# Nanobody replacements against a family 3 carbonic anhydrase

The target is a family 3 carbonic anhydrase from Bacillota.

Target sequence: MTPEIDNSVFVAEGARVVGDVSIAKNSSIWYNTVVRGDINPIKIGQYTNIQDNCTVHVMYDFPCLIGDYVTVGHNVILHGCTVAANCLIGMGAILLGYAEIGENCIIGAGSLITERKRIPHNSLVMGSPGKIIRQVSPEEIEAIRQSALTYAELAQNYMRSSTYYE

Starting nanobody, numbered sequentially along the chain: QVQLQESGGGLVQPGGSLRLSCAASGSIFSGLNMGWYRQAPGKQRELVAAILILGITNYADSVKGRFTISRDNAKNTVYLQMNSLKPEDTAVYYCTANRPDEAFLYWGQGTQVTVSS

Structure prediction before any mutation:
């Protein structure tokens, strides 16, 4: 199975994208990140960045679905979960199988989202196990969008500087 | 902690111009997304303009073509050039900053802009 990766997507050296994976325009997969859609599919939306040293895998019976404008921080594990659009997943967070993250959420660094947990839209979640702390403000929603756009432009700069991926 | 200090506000007649400045300290300025919000009496705060770490800009529809955001990383300063000012631009203008991997915003104290005859 060959991944379907849009031509605008930056895939950093050392990243591994394997199997039934689709990645939409202006997204990026950073250094040493593994995206392995071997048992079930992985779908990654547009303007989404999966930063360094992440693991994106699936459940035995469930895919991993990541929406548009999502920022996934360093050392994050996304394991057969669903992340809706415009979320920020803080570095070191772990999202377990069948978890569902609504739109415009912030998952704090190092947080654990347990299996089958459902996080409503506009939620700030922190802790292990994760607890909803408050609603995300309109200004924070805009900042998440800006973060996604920042990483998209950064990725394009890497592509423009590299003959290897042009 | 990022600290933000605005300057350049004041009273100006319709059609006039003002240039707001915001000096940042407490973090590496070139690594911050910067922006301007404004709040008029009785209204919710609204994004006016943003300039991201790699120079991408975004403007509210109501100010496109009249306002220009820019940054000078050597001076740790973001600017808002406001031309063709209208009475509806009257508001307190707030400088904001955030790190691209965080959604929390740092806010300045605000500077008053009044557009009046």
């Amino acid at each position: 199975m060959t991944p379907e990766i849009d031509n605008s997507v930056f895939v950093a050296e050392g990243a591994r994208v394997v199997g039934d994976v689709s990645i939409a325009k202006n997204s990026s997969i950073w250094y040493n990140t593994v995206v392995r859609g071997d048992i079930n599919p992985i779908k990654i939306g547009q303007y989404t960045n999966i930063q360094d040293n992440c693991t994106v895998h699936v459940m035995y019976d469930f895919p991993c679905l990541i929406g548009d404008y999502v920022t996934v921080g360093h050392n994050v594990i996304l394991h057969g979960c669903t992340v809706a659009a415009n979320c920020l997943i803080g570095m070191g967070a772990i999202l377990l199988g069948y978890a569902e993250i609504g739109e415009n959420c912030i998952i704090g660094a190092g947080s654990l989202i347990t299996e089958r947990k459902r996080i409503p839209h506009n939620s700030l979640v922190m802790g292990s196990p994760g607890k909803i702390i408050r609603q995300v403000s309109p200004e924070e929603i805009e900042a998440i969008r800006q973060s996604a756009l920042t990483y998209a432009e950064l990725a394009q700069n890497y592509m423009r500087s590299s003959t290897y991926y042009e | 902690q990022v600290q933000l200090q605005e300057s350049g506000g004041g009273l100006v007649q319709p059609g006039g111009s003002l240039r707001l400045s915001c000096a940042a300290s407490g973090s590496i300025f070139s690594g911050l997304n910067m922006g301007w919000y404004r709040q008029a009496p009785g209204k919710q705060r609204e994004l006016v303009a943003a300039i991201l770490i790699l120079g991408i800009t975004n403007y509210a529809d109501s100010v496109k073509g009249r306002f220009t955001i820019s940054r000078d990383n050597a001076k740790n300063t973001v600017y808002l050039q406001m031309n063709s000012l209208k009475p509806e631009d009257t508001a307190v203008y707030y400088c904001t900053a955030n790190r691209p991997d965080e959604a929390f915003l740092y806010w300045g104290q605000g500077t008053q802009v009044t557009v009046s005859s």

All structures and changes in binding described here are computational predictions, and none has been confirmed by measurement.

## CDR3 and the target helix

What happens with L105H, which puts histidine in place of a CDR3 leucine that rests against the target's Glu139 and Glu140?

The modelled interface deteriorates, so the starting design remains the current lead. His105 keeps the contact with Glu139 and trades Glu140 for Ala143. A flat, polar ring may suit this spot less well than leucine, though the contacts alone give no clear explanation.

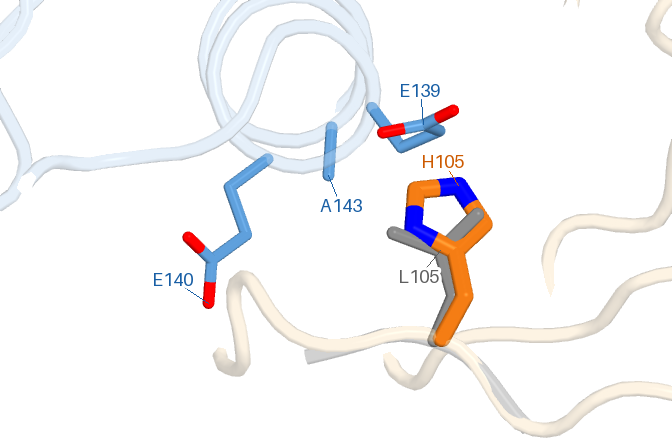
L105H is shown with the target's Glu139, Glu140 and Ala143, with the old side chain in gray, the new one in orange and target residues in blue. Here and below, any dashes link polar atoms that lie close in one sampled model; a bond that most other predictions lack is treated as absent in the text.

The binder's Asn98, also in CDR3, only grazes the target's Ala143, Gln146 and Ser147. How does N98Q fare?

Predicted binding is improved, and this variant becomes the current lead. Gln98 packs against Ala143 and hydrogen-bonds to both the Ala143 backbone and Ser147. Glutamine carries the same amide as asparagine on a chain one carbon longer, which probably brings it within reach of these partners. The gain comes even though the binder's Leu105 loses touch with Glu140.

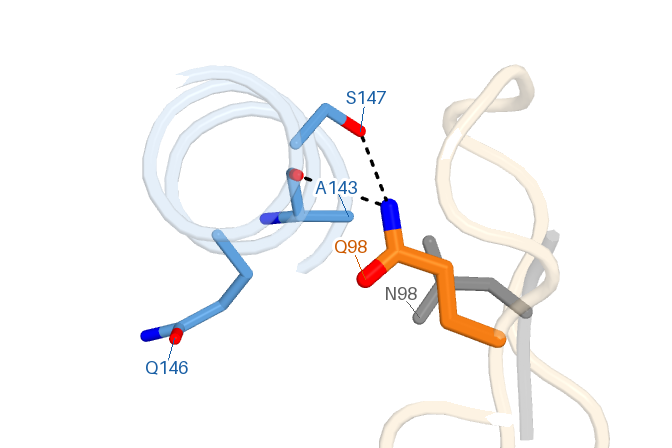
N98Q is shown with the target's Ala143, Gln146 and Ser147.

## CDR2, CDR1 and the middle of the helix

In CDR2, Ile56 lies against the target's Glu153. What does I56T do?

This variant scores above the current lead and takes its place. Thr56 hydrogen-bonds to Glu153 through both its side chain and its backbone, and the binder's Leu54 adds a backbone hydrogen bond to the same glutamate. The salt bridge from framework Arg45 to the target's Glu139 drops out. A smaller, less greasy residue plausibly lets the loop settle around the carboxylate.

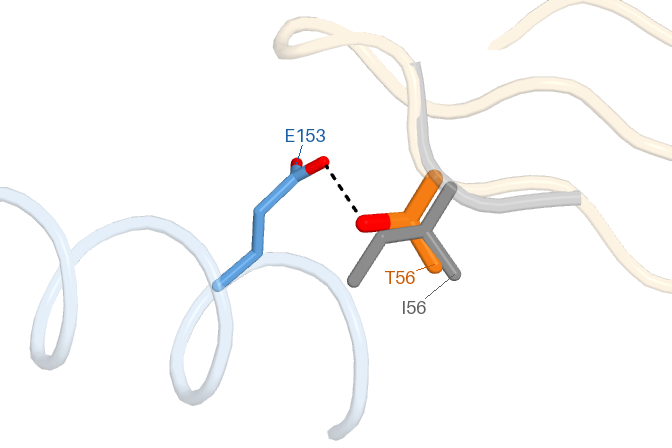
I56T is shown with the target's Glu153.

Asn33 in CDR1 forms a hydrogen bond with the target's Thr150. Does shortening it with N33S make a difference?

Predicted binding is essentially unchanged, and the current lead keeps Asn33. Serine makes a hydrogen bond to Thr150 as well, so the two small polar residues seem interchangeable here. Elsewhere, the binder's Leu52 shifts from Gln146 to Glu153, Ala103 leaves Ile106, and the backbones of Ile53 and Glu102 bond to Glu153 and Ser147 respectively, to no net effect.

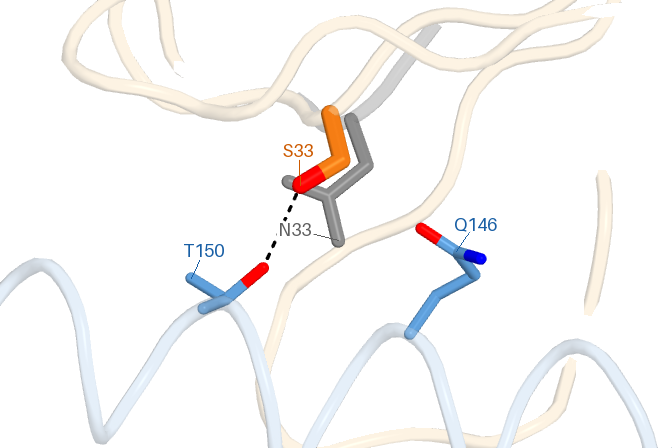
N33S is shown with the target's Gln146 and Thr150.

The binder's Asn58 hydrogen-bonds to the target's Gln146, while its Pro100 sits against Thr150 and bonds to Ser147 through the backbone. What follows from N58T together with P100M?

The variant scores below the current lead and is set aside. Thr58 loses the bond to Gln146 and merely brushes Leu149. Met100 packs against Thr150 and Tyr151 but lacks the backbone bond to Ser147. New contacts from the binder's Asp101 to Gln51 and Tyr151 do not make up the difference. Proline may hold CDR3 in a useful shape, but this pair cannot show which replacement is responsible.

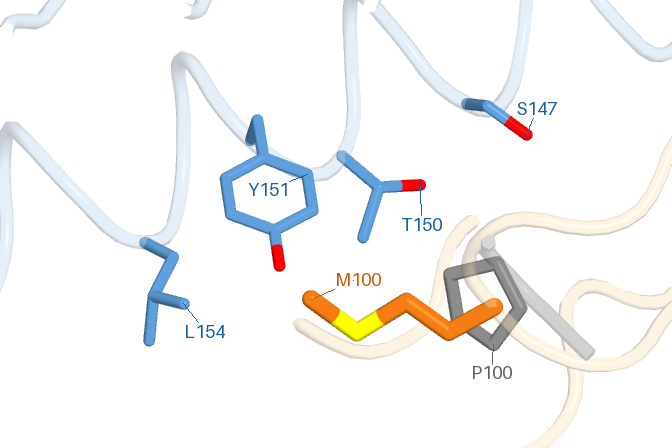
P100M is shown with the target's Ser147, Thr150, Tyr151 and Leu154.

Gln98 of the current lead packs against the target's Ala143 and hydrogen-bonds to its backbone and to Ser147. What is the effect of Q98L, a nonpolar replacement of similar size?

Predicted binding is sharply reduced, so Gln98 stays. Leu98 touches Ala143 and Gln146, but its side chain cannot form hydrogen bonds. In CDR2, the bonds from Gly55 to Glu153 and from Asn58 to Gln146 also disappear, although the Arg45 salt bridge returns. Taken with the result for asparagine, this suggests that the site needs both a polar tip and enough length to deliver it.

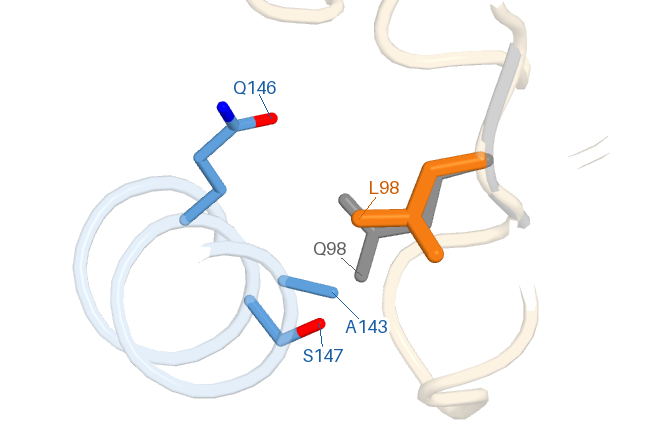
Q98L is shown with the target's Ala143, Gln146 and Ser147.

How does the design respond to I53M with L105V, when its Ile53 contacts the target's Thr150 and its Leu105 contacts Glu139 and Ala143?

The modelled interface holds about level, and neither replacement is adopted. Met53 still lies against Thr150, and the shorter Val105 keeps only Glu139. The binder's Leu54 and Gly55 lose their backbone bonds to Glu153, and Leu54 leaves Asn157. Both replacements preserve nonpolar character, which may be why the pair is tolerated despite those losses.

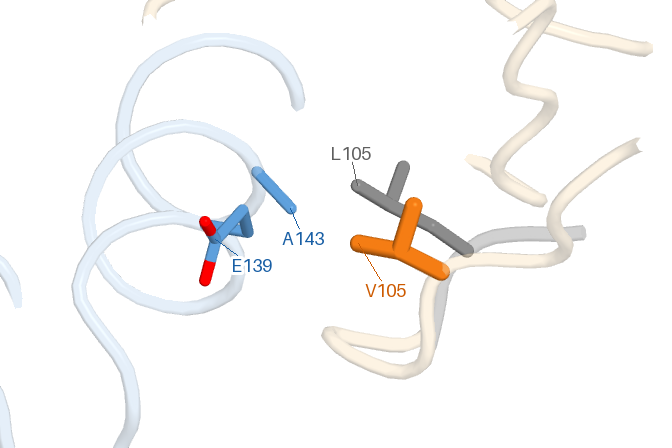
L105V is shown with the target's Glu139 and Ala143.

Leu54 in CDR2 packs against the target's Glu153, Leu154 and Asn157 and makes a backbone bond to Glu153, while Asn58 bonds to Gln146. What comes of combining L54R and N58W?

This variant scores far below the current lead, which stands. Arg54 stays in contact with Glu153 and keeps the backbone bond, but it forms no salt bridge and gives up Leu154 and Asn157. Trp58 finds no stable partner, and the binder's Gly55 loses its bond to Glu153. Lost nonpolar packing at 54 and poorly accommodated bulk at 58 are both plausible causes.

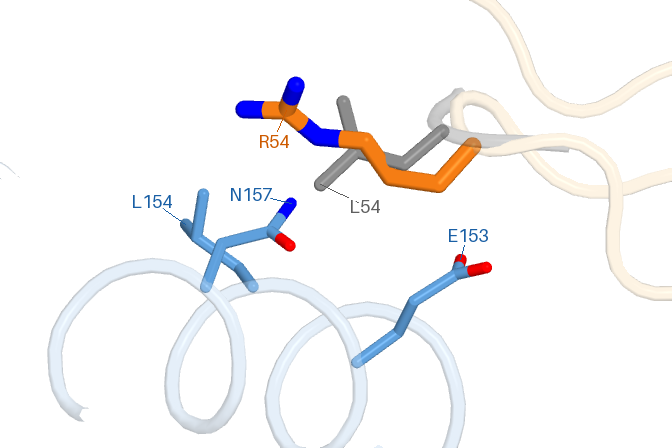
L54R is shown with the target's Glu153, Leu154 and Asn157.

The binder's Thr56 bonds to the target's Glu153 through side chain and backbone, and Asn58 bonds to Gln146. Where do T56G and N58T together leave the design?

Predicted binding stays about the same, and the current lead is retained. Gly56 keeps the backbone bond to Glu153, while Thr58 only skims Gln146 and Leu149. Leu54 and Gly55 lose their bonds to Glu153, Leu54 leaves Asn157, and Arg45 regains its salt bridge with Glu139.

The threonine hydroxyl therefore looks dispensable in this combination, and the earlier gain at 56 may owe something to removing isoleucine's bulk. Since N58T is tolerated here, P100M becomes the likelier cause of the decline in the earlier pair, though it is never tested alone.

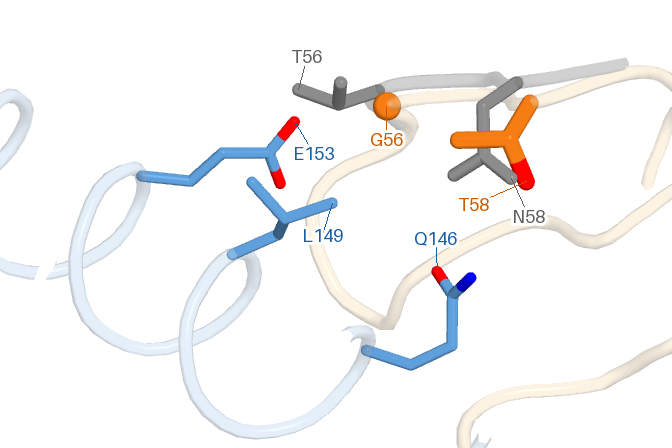
T56G and N58T are shown with the target's Gln146, Leu149 and Glu153.

The binder's Asn33 hydrogen-bonds to the target's Thr150, whereas Arg99 in CDR3 has no lasting contact with the target. What is the result of N33I with R99D?

The modelled interface improves, and both replacements enter the current lead. Ile33 exchanges the hydrogen bond for packing against Gln146 and Thr150, while Asp99 makes only glancing contact with Ser147. The binder's Leu52 moves from Gln146 to Glu153, Ile53 gains a backbone bond to Glu153, and the Arg45 salt bridge reappears. Isoleucine may cover the nonpolar parts of these polar target residues, or the charge reversal at 99 may influence the shape of CDR3. Neither replacement can be credited on its own.

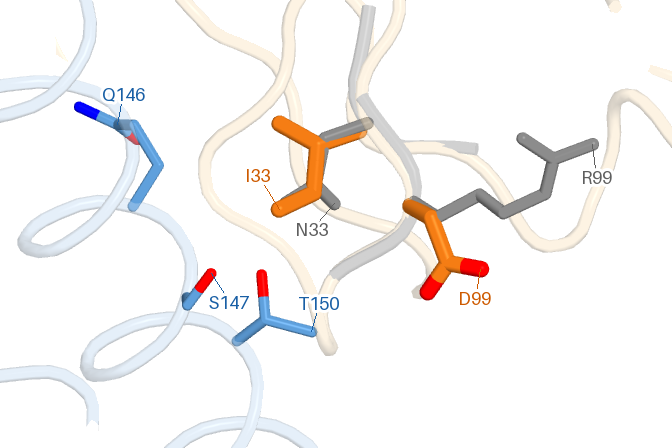
N33I and R99D are shown with the target's Gln146, Ser147 and Thr150.

## CDR2 and the far end of the helix

What about L54H alone, given that the binder's Leu54 lies against the target's Glu153, Leu154 and Asn157 and bonds to Glu153 through its backbone?

Predicted binding is reduced, and Leu54 is kept. His54 retains its contacts with Glu153 and Asn157 and even adds a hydrogen bond to Asn157, but it no longer touches Leu154. The likely lesson is that nonpolar packing between the two leucines is worth more than an extra polar contact.

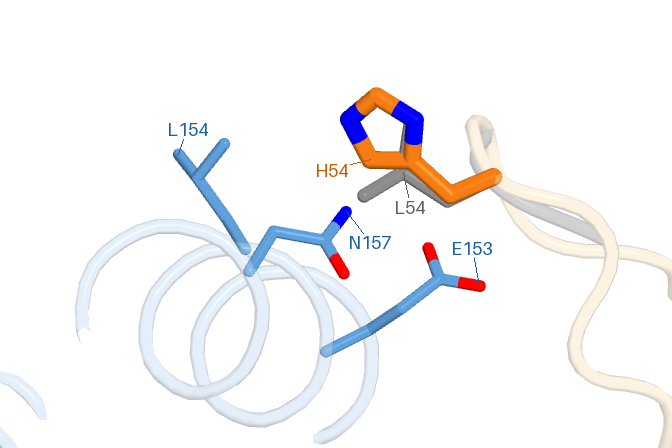
L54H is shown with the target's Glu153, Leu154 and Asn157.

The binder's Leu52 rests on the target's Leu149 and Glu153, close to where Leu54 meets Glu153, Leu154 and Asn157. How do L52K and L54S perform together?

The modelled interface deteriorates markedly, and the variant is dropped. Lys52 packs against Leu149, Thr150 and Glu153 without forming a salt bridge. Ser54 hydrogen-bonds to Glu153 but loses leucine's packing. The backbone bonds from Ile53, Gly55 and Thr56 to Glu153 all vanish, while Asp101 picks up a bond to the target's Gln51. The two leucines may help position the loop around the glutamate, though their separate roles cannot be read from this pair.

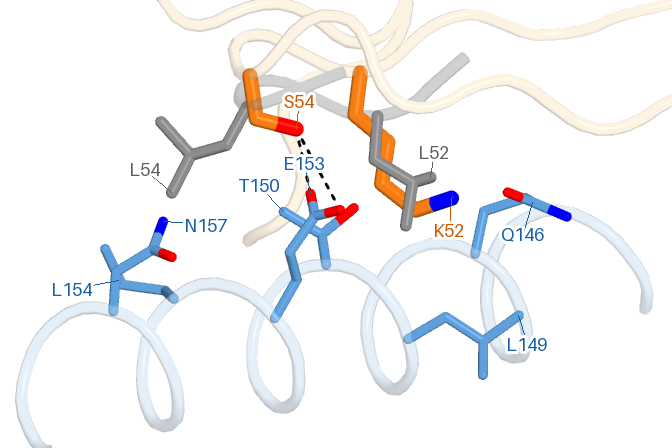
L52K and L54S are shown with the target's Gln146, Leu149, Thr150, Glu153, Leu154 and Asn157.

## CDR3 and the acidic end of the helix

The binder's Glu102 bonds through its backbone to the target's Ser147, and Leu105 touches Glu139 and Ala143. What changes with E102A and L105K?

The variant scores about level with the current lead and is not carried forward. Lys105 forms a salt bridge with Glu142 and stays against Ala143, while Ala102 loses the backbone bond and only brushes Leu88 and Ser147. Framework Tyr37 gains packing and a hydrogen bond with Glu142, and Leu52 takes over the Thr150 contact from Ile53. These gains and losses may cancel, or the salt bridge may be worth little in competition with water.

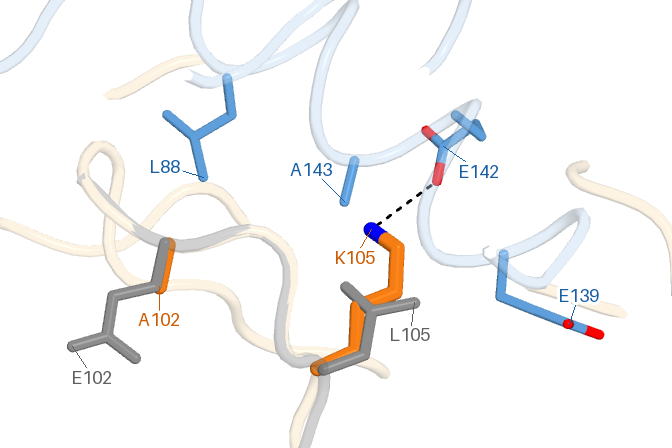
E102A and L105K are shown with the target's Leu88, Glu139, Glu142 and Ala143.

What does L105P do to a design whose Leu105 packs against the target's Glu139 and Ala143?

Predicted binding is effectively unchanged, so leucine remains. Pro105 touches only Ala143, but the neighbouring Phe104 now packs against the target's Ile106 and Glu140, and Asp101 bonds to Gln51. These contacts may compensate. With valine and lysine also tolerated in pairs, position 105 looks permissive, and the histidine result remains unexplained.

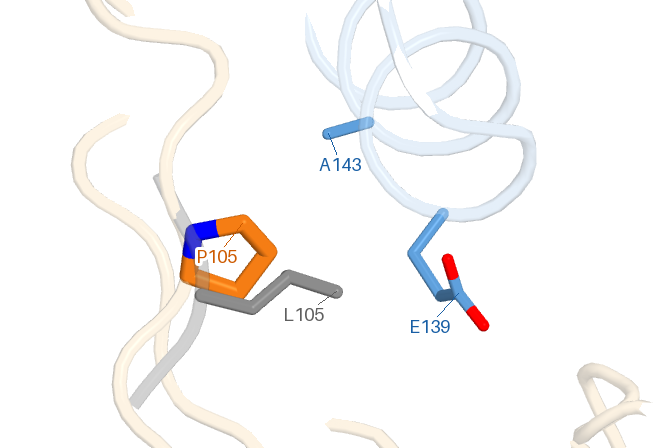
L105P is shown with the target's Glu139 and Ala143.

## CDR1 and CDR2 around Thr150

Ile33 of the current lead packs against the target's Gln146 and Thr150. Does removing a methyl group with I33V matter?

The modelled interface is about as good as before, and Ile33 is retained. Val33 makes only faint contact with the same residues. Close packing at this position thus seems unnecessary, which cautions against attributing the gain from N33I with R99D to isoleucine's contacts.

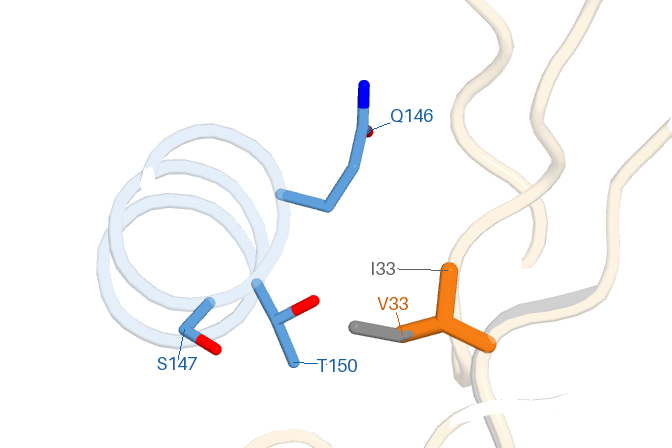
I33V is shown with the target's Gln146, Ser147 and Thr150.

The binder's Ile33 covers the target's Gln146 and Thr150, while Leu54 meets Glu153, Leu154 and Asn157. What is the outcome of I33G with L54E?

This variant falls far below the current lead in predicted binding and is not kept. No reliable bound arrangement emerges, so its contacts cannot be described. Glycine removes the side chain at 33, and glutamate at 54 would bring a negative charge next to Glu153 in place of a nonpolar group. Either could contribute.

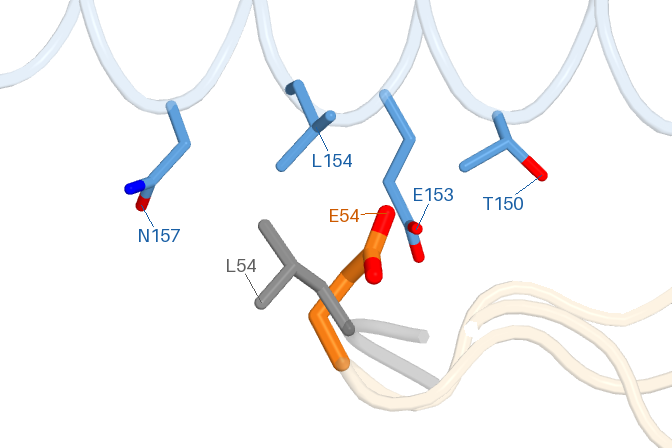
L54E is shown with the target's Thr150, Glu153, Leu154 and Asn157, with the variant laid onto the earlier design's pose.

## The complex as a whole

The best design overall carries N33I, I56T, N98Q and R99D. Its predicted binding is much improved over the start, and its interface is modelled with confidence.

Final sequence: QVQLQESGGGLVQPGGSLRLSCAASGSIFSGLIMGWYRQAPGKQRELVAAILILGTTNYADSVKGRFTISRDNAKNTVYLQMNSLKPEDTAVYYCTAQDPDEAFLYWGQGTQVTVSS

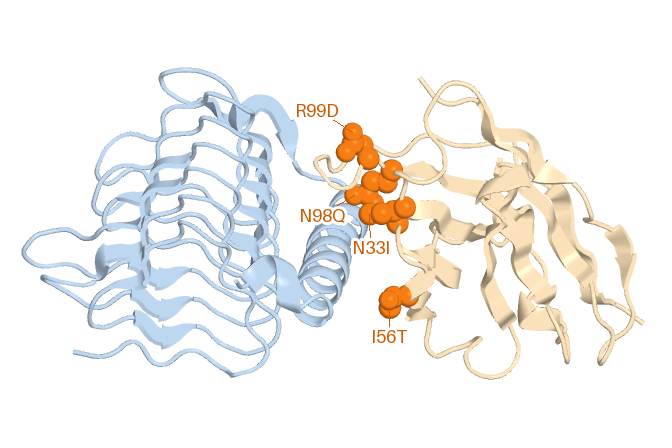
The final complex is shown with the target in pale blue, the binder in pale orange and the side chains that differ from the start as orange spheres.

## What this target wants from a binder

The predictions favor a binder that follows the target helix from Glu139 to Asn157. The clearest preference is for glutamine at binder position 98, whose amide reaches the Ala143 backbone and Ser147. Asparagine appears too short, and leucine lacks the polar tip. Pro100, which meets Ser147 and Thr150, is probably worth keeping.

In CDR2, the models favor backbone hydrogen bonds around Glu153, although some can be lost without penalty. They prefer threonine to isoleucine at 56, and leucine at 54 against the target's Leu154. Every variant with a polar or charged residue at 54 scores lower, though only histidine is tested alone. Lysine at 52, tryptophan at 58 and glycine at 33 are also best avoided, with the caveat that each appears only alongside a replacement at 54.

Ile33 and Asp99 are favored as a pair, and valine serves about equally well at 33. At the acidic end, framework residues Tyr37, Arg45, Leu47 and Trp107 meet Glu139 and Glu142, and position 105 accepts several side chains, histidine being the exception. Adding positive charge near the target's glutamates brings no predicted gain in these variants, so the models favor well-placed neutral hydrogen-bonding groups and preserved nonpolar packing.